# Editing a minibinder against a PrcB-like protein

The binder covered a patch of strands, loops and a neighbouring helix on the protease stability complex PrcB-like protein from Thermoactinomycetaceae. This surface mixed exposed backbone and hydrophobic side chains with many arginines and lysines.

Target sequence: MEGDHKGERFLYRVLSVKEQKKLPKSLKTWLESIRAERGVHQYRHRGVLYLVIAAGMKPNPGHSLELTRVKKEGGTVELSIREKVPGAGRMHPQVISYPCLVIRVKGAVPRVVHAGTGKAFAKGGGSA

Starting minibinder, 90 residues: GEEELERERAAEALDILIEILEEIREALSAGRDISVELQDPINRALDRVEELADGNEEVDDLAQELFDAVFEESAAAIDRLIERARRARQ

In silico complex, binder last:
């Protein structure tokens, strides 16, 4: 009765800005509503999970997020995220930004952690 | 001109799709776990396809269905996608 594969499947794709523009209007509206709130957000659409990792509101566009590792062990999937901050002394426009990653997922729901520390990516991360 | 360039880019995108689909099909025949072994190659192929032919409806549809077919590990679905891509390539 169970399938031939006993392990939990996981497939992901980090969506580019262009791909994000092609998303359903409801999902794009939802994304605008949550991207200022730091954390990991989930939205399901037609059996696909959209995982949004939001850094929260930042004072300039020099902040970004990077997926550095995907680890699958014992039915658990872990995504490691690095928060990149502007280099010291660099000039940036004083334009508020909302850095995030939008990841299309099928299968297991991953844990999201900070790269390096391994701590859960959660609300309240301070600026570095 | 511009129409010829667009057709050349679409053809290149279809060639990339066919190549990755055949790699997926070969891995399925060998009993390999596609979601573990081919995620990076698949995502790189899809990135290139988007760069070449973003907005081409047939290419976009094939790329989307590829993602679903890989998750299901369906040899029949992969075979149908290869056939469609080859027909579009002609």
């Amino acid at each position: 009765m169970e399938g031939d594969h006993k392990g939990e499947r996981f497939l992901y794709r980090v969506l580019s800005v262009k791909e994000q523009k092609k998303l359903p209007k409801s999902l794009k509206t939802w994304l605008e509503s949550i991207r200022a709130e730091r954390g990991v957000h989930q939205y399901r659409h037609r059996g696909v999970l959209y995982l949004v990792i939001a850094a929260g509101m930042k004072p300039n566009p020099g902040h970004s997020l990077e997926l550095t590792r995907v680890k699958k062990e014992g039915g658990t999937v872990e995504l490691s995220i690095r928060e990149k901050v502007p280099g010291a002394g660099r000039m940036h426009p004083q334009v508020i930004s909302y850095p995030c990653l939008v990841i299309r997922v099928k299968g297991a729901v991953p844990r999201v952690v900070h790269a390096g520390t391994g701590k859960a990516f959660a609300k309240g991360g301070g600026s570095a | 001109g511009e129409e010829e360039l667009e057709r050349e880019r679409a053809a290149e995108a279809l060639d990339i799709l066919i190549e990755i689909l055949e790699e997926i099909r070969e891995a399925l025949s060998a009993g390999r776990d596609i979601s573990v072994e081919l995620q990076d190659p698949i995502n790189r192929a899809l990135d290139r396809v988007e760069e070449l032919a973003d907005g081409n409806e047939e290419v976009d549809d094939l790329a989307q269905e590829l993602f679903d077919a890989v998750f299901e590990e369906s040899a029949a679905a992969i075979d149908r996608l290869i056939e469609r891509a080859r027909r579009a390539r002609q």

The binder's second helix lay along target residues Phe10 to Arg13 and reached Ser16 and Glu19, while its third helix covered target Leu11, Arg104 and Lys106. All structures and effects on binding described here are a prediction model's plausible estimates, and none was measured.

## Round 1: p.Leu46Asp + p.Glu73Asp

With p.Leu46Asp + p.Glu73Asp, the model found the binder far less likely to bind than the starting design, which remained the current lead. Binder Leu46 had rested against target Arg13, and binder Glu73 had formed a salt bridge with target Arg9. The variant could not be placed reliably, so the loss could not be traced to either edit.

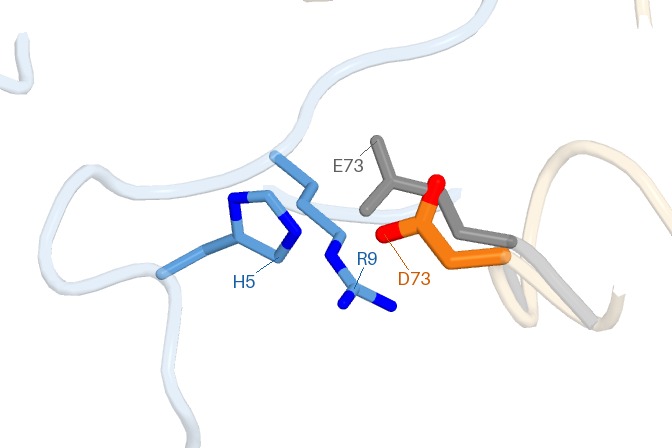
The p.Glu73Asp edit laid onto the earlier pose, with the old side chain gray, the new one orange, and target His5 and Arg9 blue. Each close-up shows one of several predicted models, with close polar atoms joined by dashes; some don't hold up in repeat predictions, and the text doesn't count them.

## Round 2: p.Phe67Leu + p.Phe71Pro

The pair p.Phe67Leu + p.Phe71Pro left the predicted likelihood of binding about the same and was not kept. Both phenylalanines, in the third helix, had covered target Leu11 and Lys106. The leucine met target Arg13, Leu15, Glu19 and Arg104, and the proline met Val48, Arg104 and Lys106. New contacts from binder residues 33 to 35 may have offset the loss of the rings.

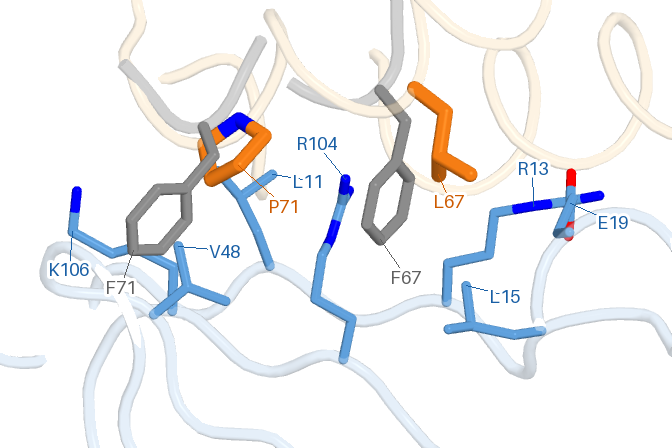
The edits p.Phe67Leu + p.Phe71Pro, with the old binder laid onto the new pose, near target Leu11, Arg13, Arg104 and Lys106.

## Round 3: p.Leu46Pro + p.Gln64Met

Binding was about as likely, by the model, after p.Leu46Pro + p.Gln64Met, and the current lead stood. Proline in the second helix gave up most of leucine's contact with target Arg13, while methionine in the third reached target Glu19. Proline usually strains a helix, but the pair showed no net cost.

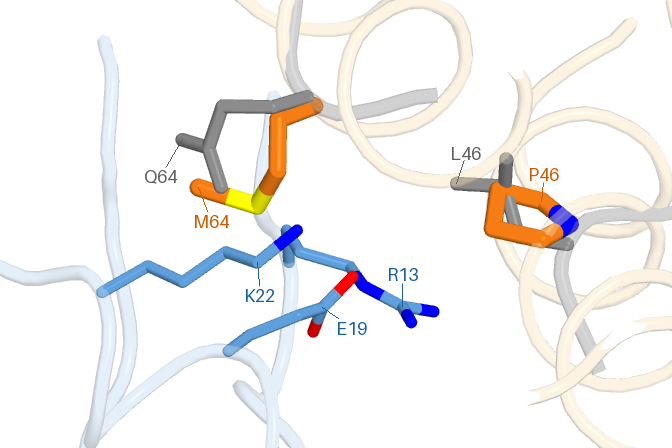
The edits p.Leu46Pro + p.Gln64Met, with the old binder laid onto the new pose, near target Arg13, Glu19 and Lys22.

## Round 4: p.Gln39Lys

The edit p.Gln39Lys made binding far less likely in the model and was dropped. Binder Gln39, in the second helix, had hydrogen-bonded to the backbone of target Phe10 and Tyr12. No dependable pose emerged for the variant. Lysine cannot accept a hydrogen bond as an amide can, and its positive charge may have been unwelcome on this basic surface.

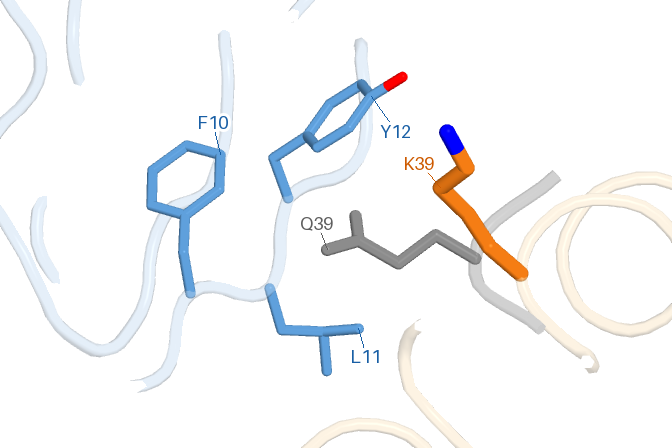
The p.Gln39Lys edit beside target Phe10, Leu11 and Tyr12.

## Round 5: p.Gln39Asp + p.Asp54Ala

A variant carrying p.Gln39Asp + p.Asp54Ala was less likely to bind, according to the model, and was set aside. Binder Asp39 gained a salt bridge to target Lys72 but lacked glutamine's hydrogen bonds to the target backbone. In a binder loop, Ala54 lost aspartate's salt bridge to target Lys22. Either loss could have mattered.

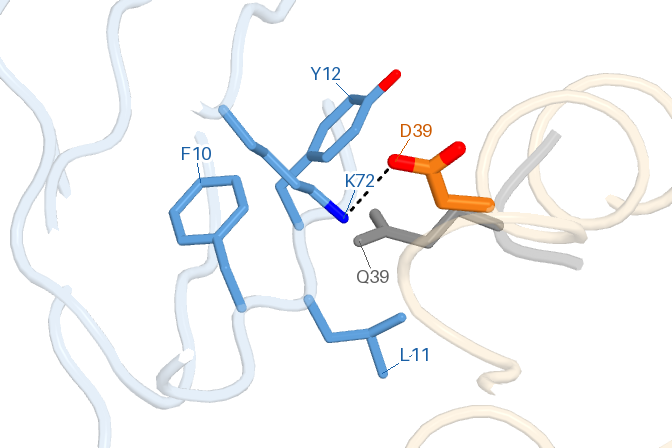
The p.Gln39Asp edit with target Phe10, Leu11, Tyr12 and Lys72.

## Round 6: p.Gln39Asn

The edit p.Gln39Asn made binding more likely in the model, and this variant became the current lead. Binder Asn39 gave up the hydrogen bond to target Phe10 but kept the one to the Tyr12 backbone and still lay against Leu11 and Tyr12. Binder Asn43 also settled against target Arg13, suggesting that the shorter amide let the helix fit the strand more snugly.

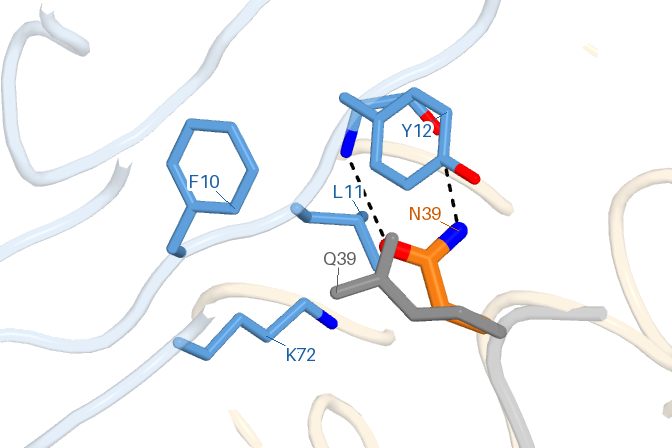
The p.Gln39Asn edit with target Phe10, Leu11, Tyr12 and Lys72.

## Round 7: p.Glu50Gly

After p.Glu50Gly, the model judged the binder far less likely to bind, so glutamate stayed. Binder Glu50, in the second helix, had touched target Glu19 despite their like charges, whereas glycine only grazed target Lys18. Lost packing, together with glycine's poor helix propensity, probably outweighed any relief from repulsion.

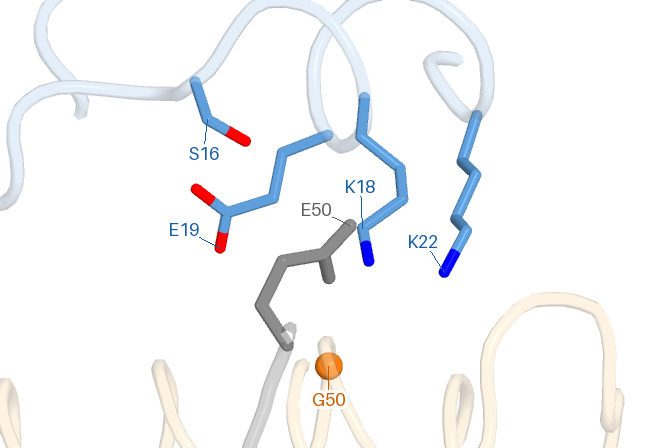
The p.Glu50Gly edit near target Ser16, Lys18, Glu19 and Lys22.

## Round 8: p.Phe67Met + p.Ala77Gly

With p.Phe67Met + p.Ala77Gly, predicted binding became far more likely, and both edits joined Asn39 in the current lead. Binder Phe67 had contacted target Leu11, Tyr12, Arg104 and Lys106. In a shifted pose, methionine lay against target Arg13, Leu15 and Glu19 instead. Binder Asp33, Ser35 and Asp60 gained contacts with target Arg9, Leu11 and Lys18, respectively, while the salt bridges to target Lys22 disappeared.

The flexible methionine may have allowed this rearrangement. Binder position 77, in the fourth helix, made no lasting target contact before or after, but an indirect contribution could not be excluded.

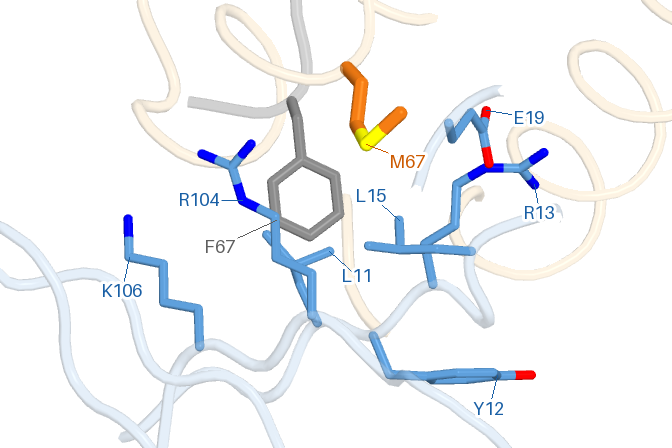
The p.Phe67Met edit among target Leu11, Tyr12, Arg13, Leu15, Glu19, Arg104 and Lys106.

## Round 9: p.Asp60Ser + p.Asp61Glu

The modelled likelihood of binding hardly moved with p.Asp60Ser + p.Asp61Glu, and neither edit was adopted. Serine removed the salt bridge from binder Asp60 to target Lys18, while its neighbour in the third helix only brushed target Lys22 in either form. That bridge appeared dispensable.

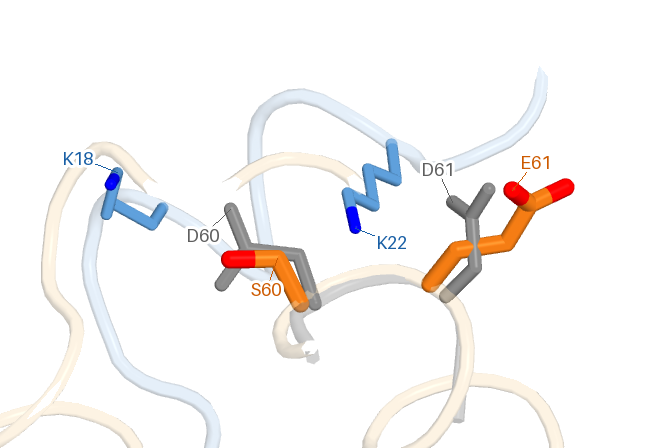
The edits p.Asp60Ser + p.Asp61Glu near target Lys18 and Lys22.

## Round 10: p.Gln64His

The p.Gln64His variant was about as likely to bind as the current lead, by the model, and did not replace it. Glutamine had skimmed target Lys22 and Arg104, and histidine skimmed only Lys22. This peripheral position seemed to have little at stake.

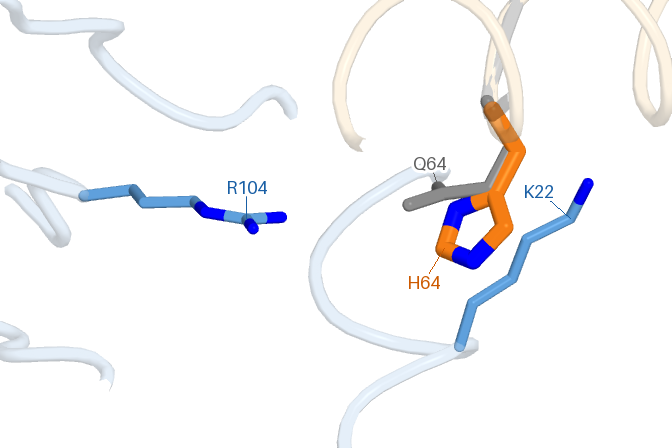
The p.Gln64His edit near target Lys22 and Arg104.

## Round 11: p.Met67Leu

For p.Met67Leu, the model gave an essentially unchanged chance of binding, and methionine was retained. Leucine still rested on target Arg13 but not on Leu15 or Glu19, and binder Asn43 lost a hydrogen bond to target Arg13. Methionine's extra reach was apparently not essential.

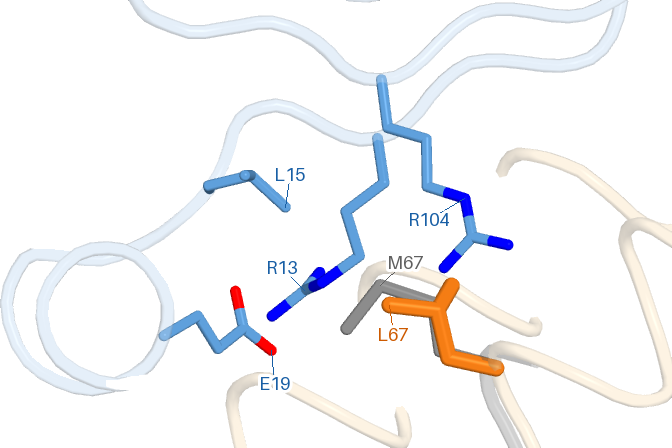
The p.Met67Leu edit with target Arg13, Leu15, Glu19 and Arg104.

## Round 12: p.Asn39Gly + p.Asp40Gln

Together, p.Asn39Gly + p.Asp40Gln made the design less likely to bind in the model and were discarded. Glycine lost asparagine's packing and its hydrogen bond to the backbone of target Tyr12. Binder position 40 still hydrogen-bonded to that tyrosine, now through a backbone atom. The missing amide at binder position 39 was a plausible cause, though the second edit and several rearranged contacts left this uncertain.

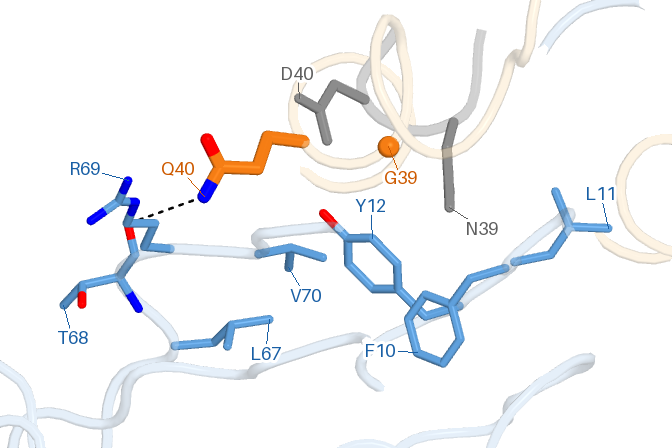
The edits p.Asn39Gly + p.Asp40Gln near target Phe10 to Tyr12 and Leu67 to Val70.

## Round 13: p.Gly1Ser + p.Ala76Glu

The pair p.Gly1Ser + p.Ala76Glu made no appreciable difference to the predicted chance of binding and was not carried forward. Neither the binder's first residue nor position 76 in its fourth helix touched the target consistently, before or after.

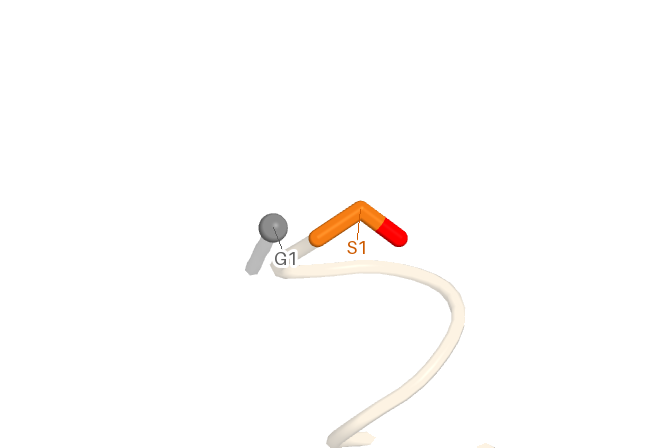
The p.Gly1Ser edit, with no target residue close enough to draw.

## Round 14: p.Arg32Ile + p.Asn43Gly

By the model, p.Arg32Ile + p.Asn43Gly left the binder far less likely to bind, and the current lead stood. Binder Arg32, in a loop, had scarcely reached target Arg9, and isoleucine made no lasting contact. Binder Asn43 had hydrogen-bonded to target Arg13 and the Tyr12 backbone, and glycine lost these bonds. That loss from the middle of the second helix was the likelier cause, although it was not tested alone.

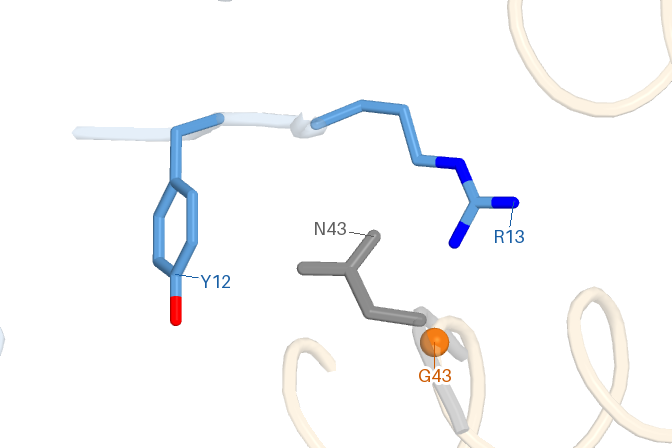
The p.Asn43Gly edit beside target Tyr12 and Arg13.

## Round 15: p.Glu50Val

With p.Glu50Val, binding was predicted to be less likely, and the edit was dropped. In the current lead, binder Glu50 hydrogen-bonded to target Ser16 and lay against Lys18. Valine touched target Lys18 and Glu19 but could not supply that bond, and the binder's third helix lost some packing. A long polar side chain seemed to suit this site better than a short branched one.

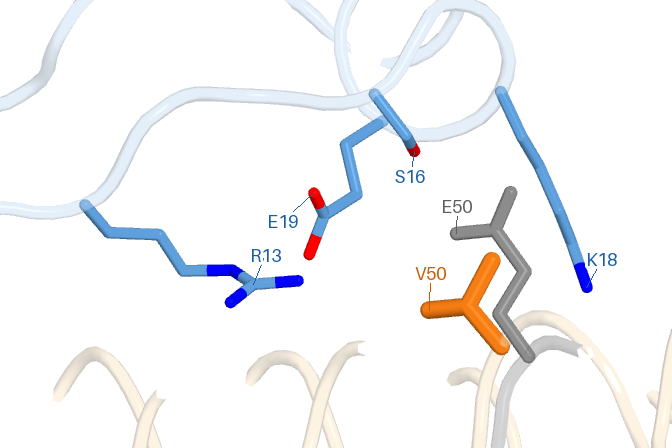
The p.Glu50Val edit near target Arg13, Ser16, Lys18 and Glu19.

## Round 16: p.Leu46Lys + p.Glu50Ile

The model rated p.Leu46Lys + p.Glu50Ile far less likely to bind, so neither edit was kept. Binder Lys46 formed a salt bridge with target Glu19 but put a positive charge against Arg13, where neutral leucine had been. Isoleucine, like valine, lost the hydrogen bond to target Ser16. Repulsion may have compounded that loss.

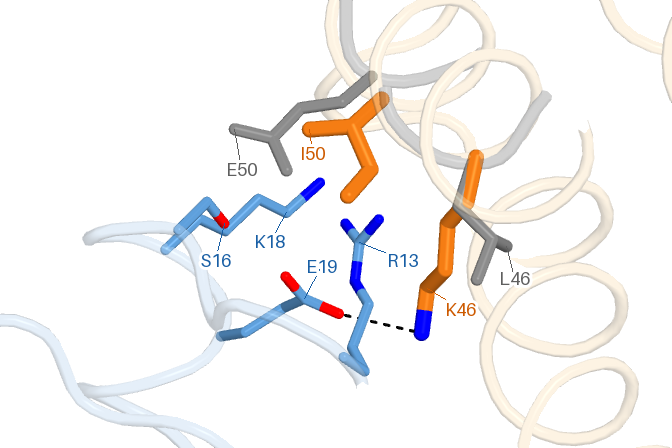
The edits p.Leu46Lys + p.Glu50Ile near target Arg13, Ser16, Lys18 and Glu19.

## Round 17: p.Met67Tyr

The p.Met67Tyr variant was far less likely to bind, according to the model, and was set aside. Tyrosine kept contact with target Arg13 and Leu15 and exchanged Glu19 for Arg104. Elsewhere, binder Asp33 and Asp60 lost packing, and binder Glu73 lost its salt bridge to target Lys106. The rigid, bulky ring may have disturbed the wider fit.

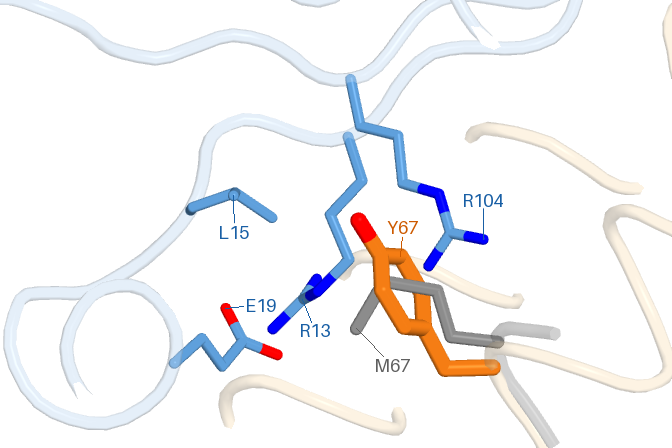
The p.Met67Tyr edit with target Arg13, Leu15, Glu19 and Arg104.

## The final design

The best design came from round 8 and carried p.Gln39Asn + p.Phe67Met + p.Ala77Gly. By the model, it was far more likely to bind than the starting design, and its interface was predicted with confidence.

Final sequence: GEEELERERAAEALDILIEILEEIREALSAGRDISVELNDPINRALDRVEELADGNEEVDDLAQELMDAVFEESAAGIDRLIERARRARQ

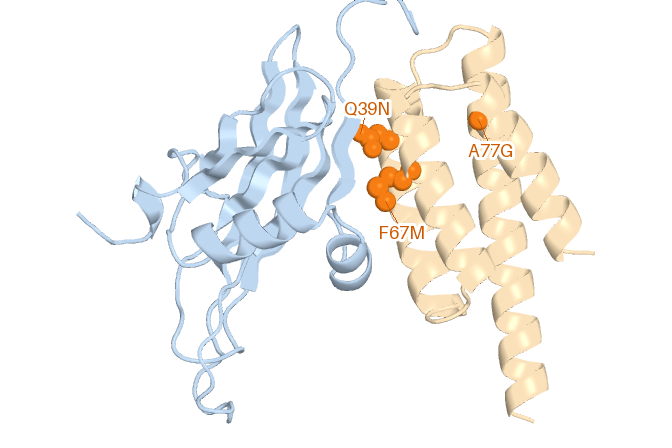
The whole final complex, with the target pale blue, the binder pale orange and the side chains that differ from the start as orange spheres.

## What this target wants from a binder

The predictions favored short amides at binder positions 39 and 43, hydrogen-bonded to the target strand at Tyr12 and Arg13. They also favored glutamate at binder position 50, within reach of target Ser16, and a non-aromatic hydrophobic residue, methionine or leucine, at binder position 67 against target Arg13.

Around this core, binder Val70 and Phe71 covered target Leu11, and binder Asp33, Asp47, Asp68 and Glu73 paired with the target's basic residues, although none of these positions was edited alone. Binder positions 60, 61 and 64 tolerated the substitutions tried.

On the binder, the predictions argued against lysine at position 39, glycine or valine at 50, and tyrosine at 67. Less certainly, because the evidence came from paired edits, they also disfavored aspartate or glycine at 39, glycine at 43, a charge of either sign at 46, and isoleucine at 50.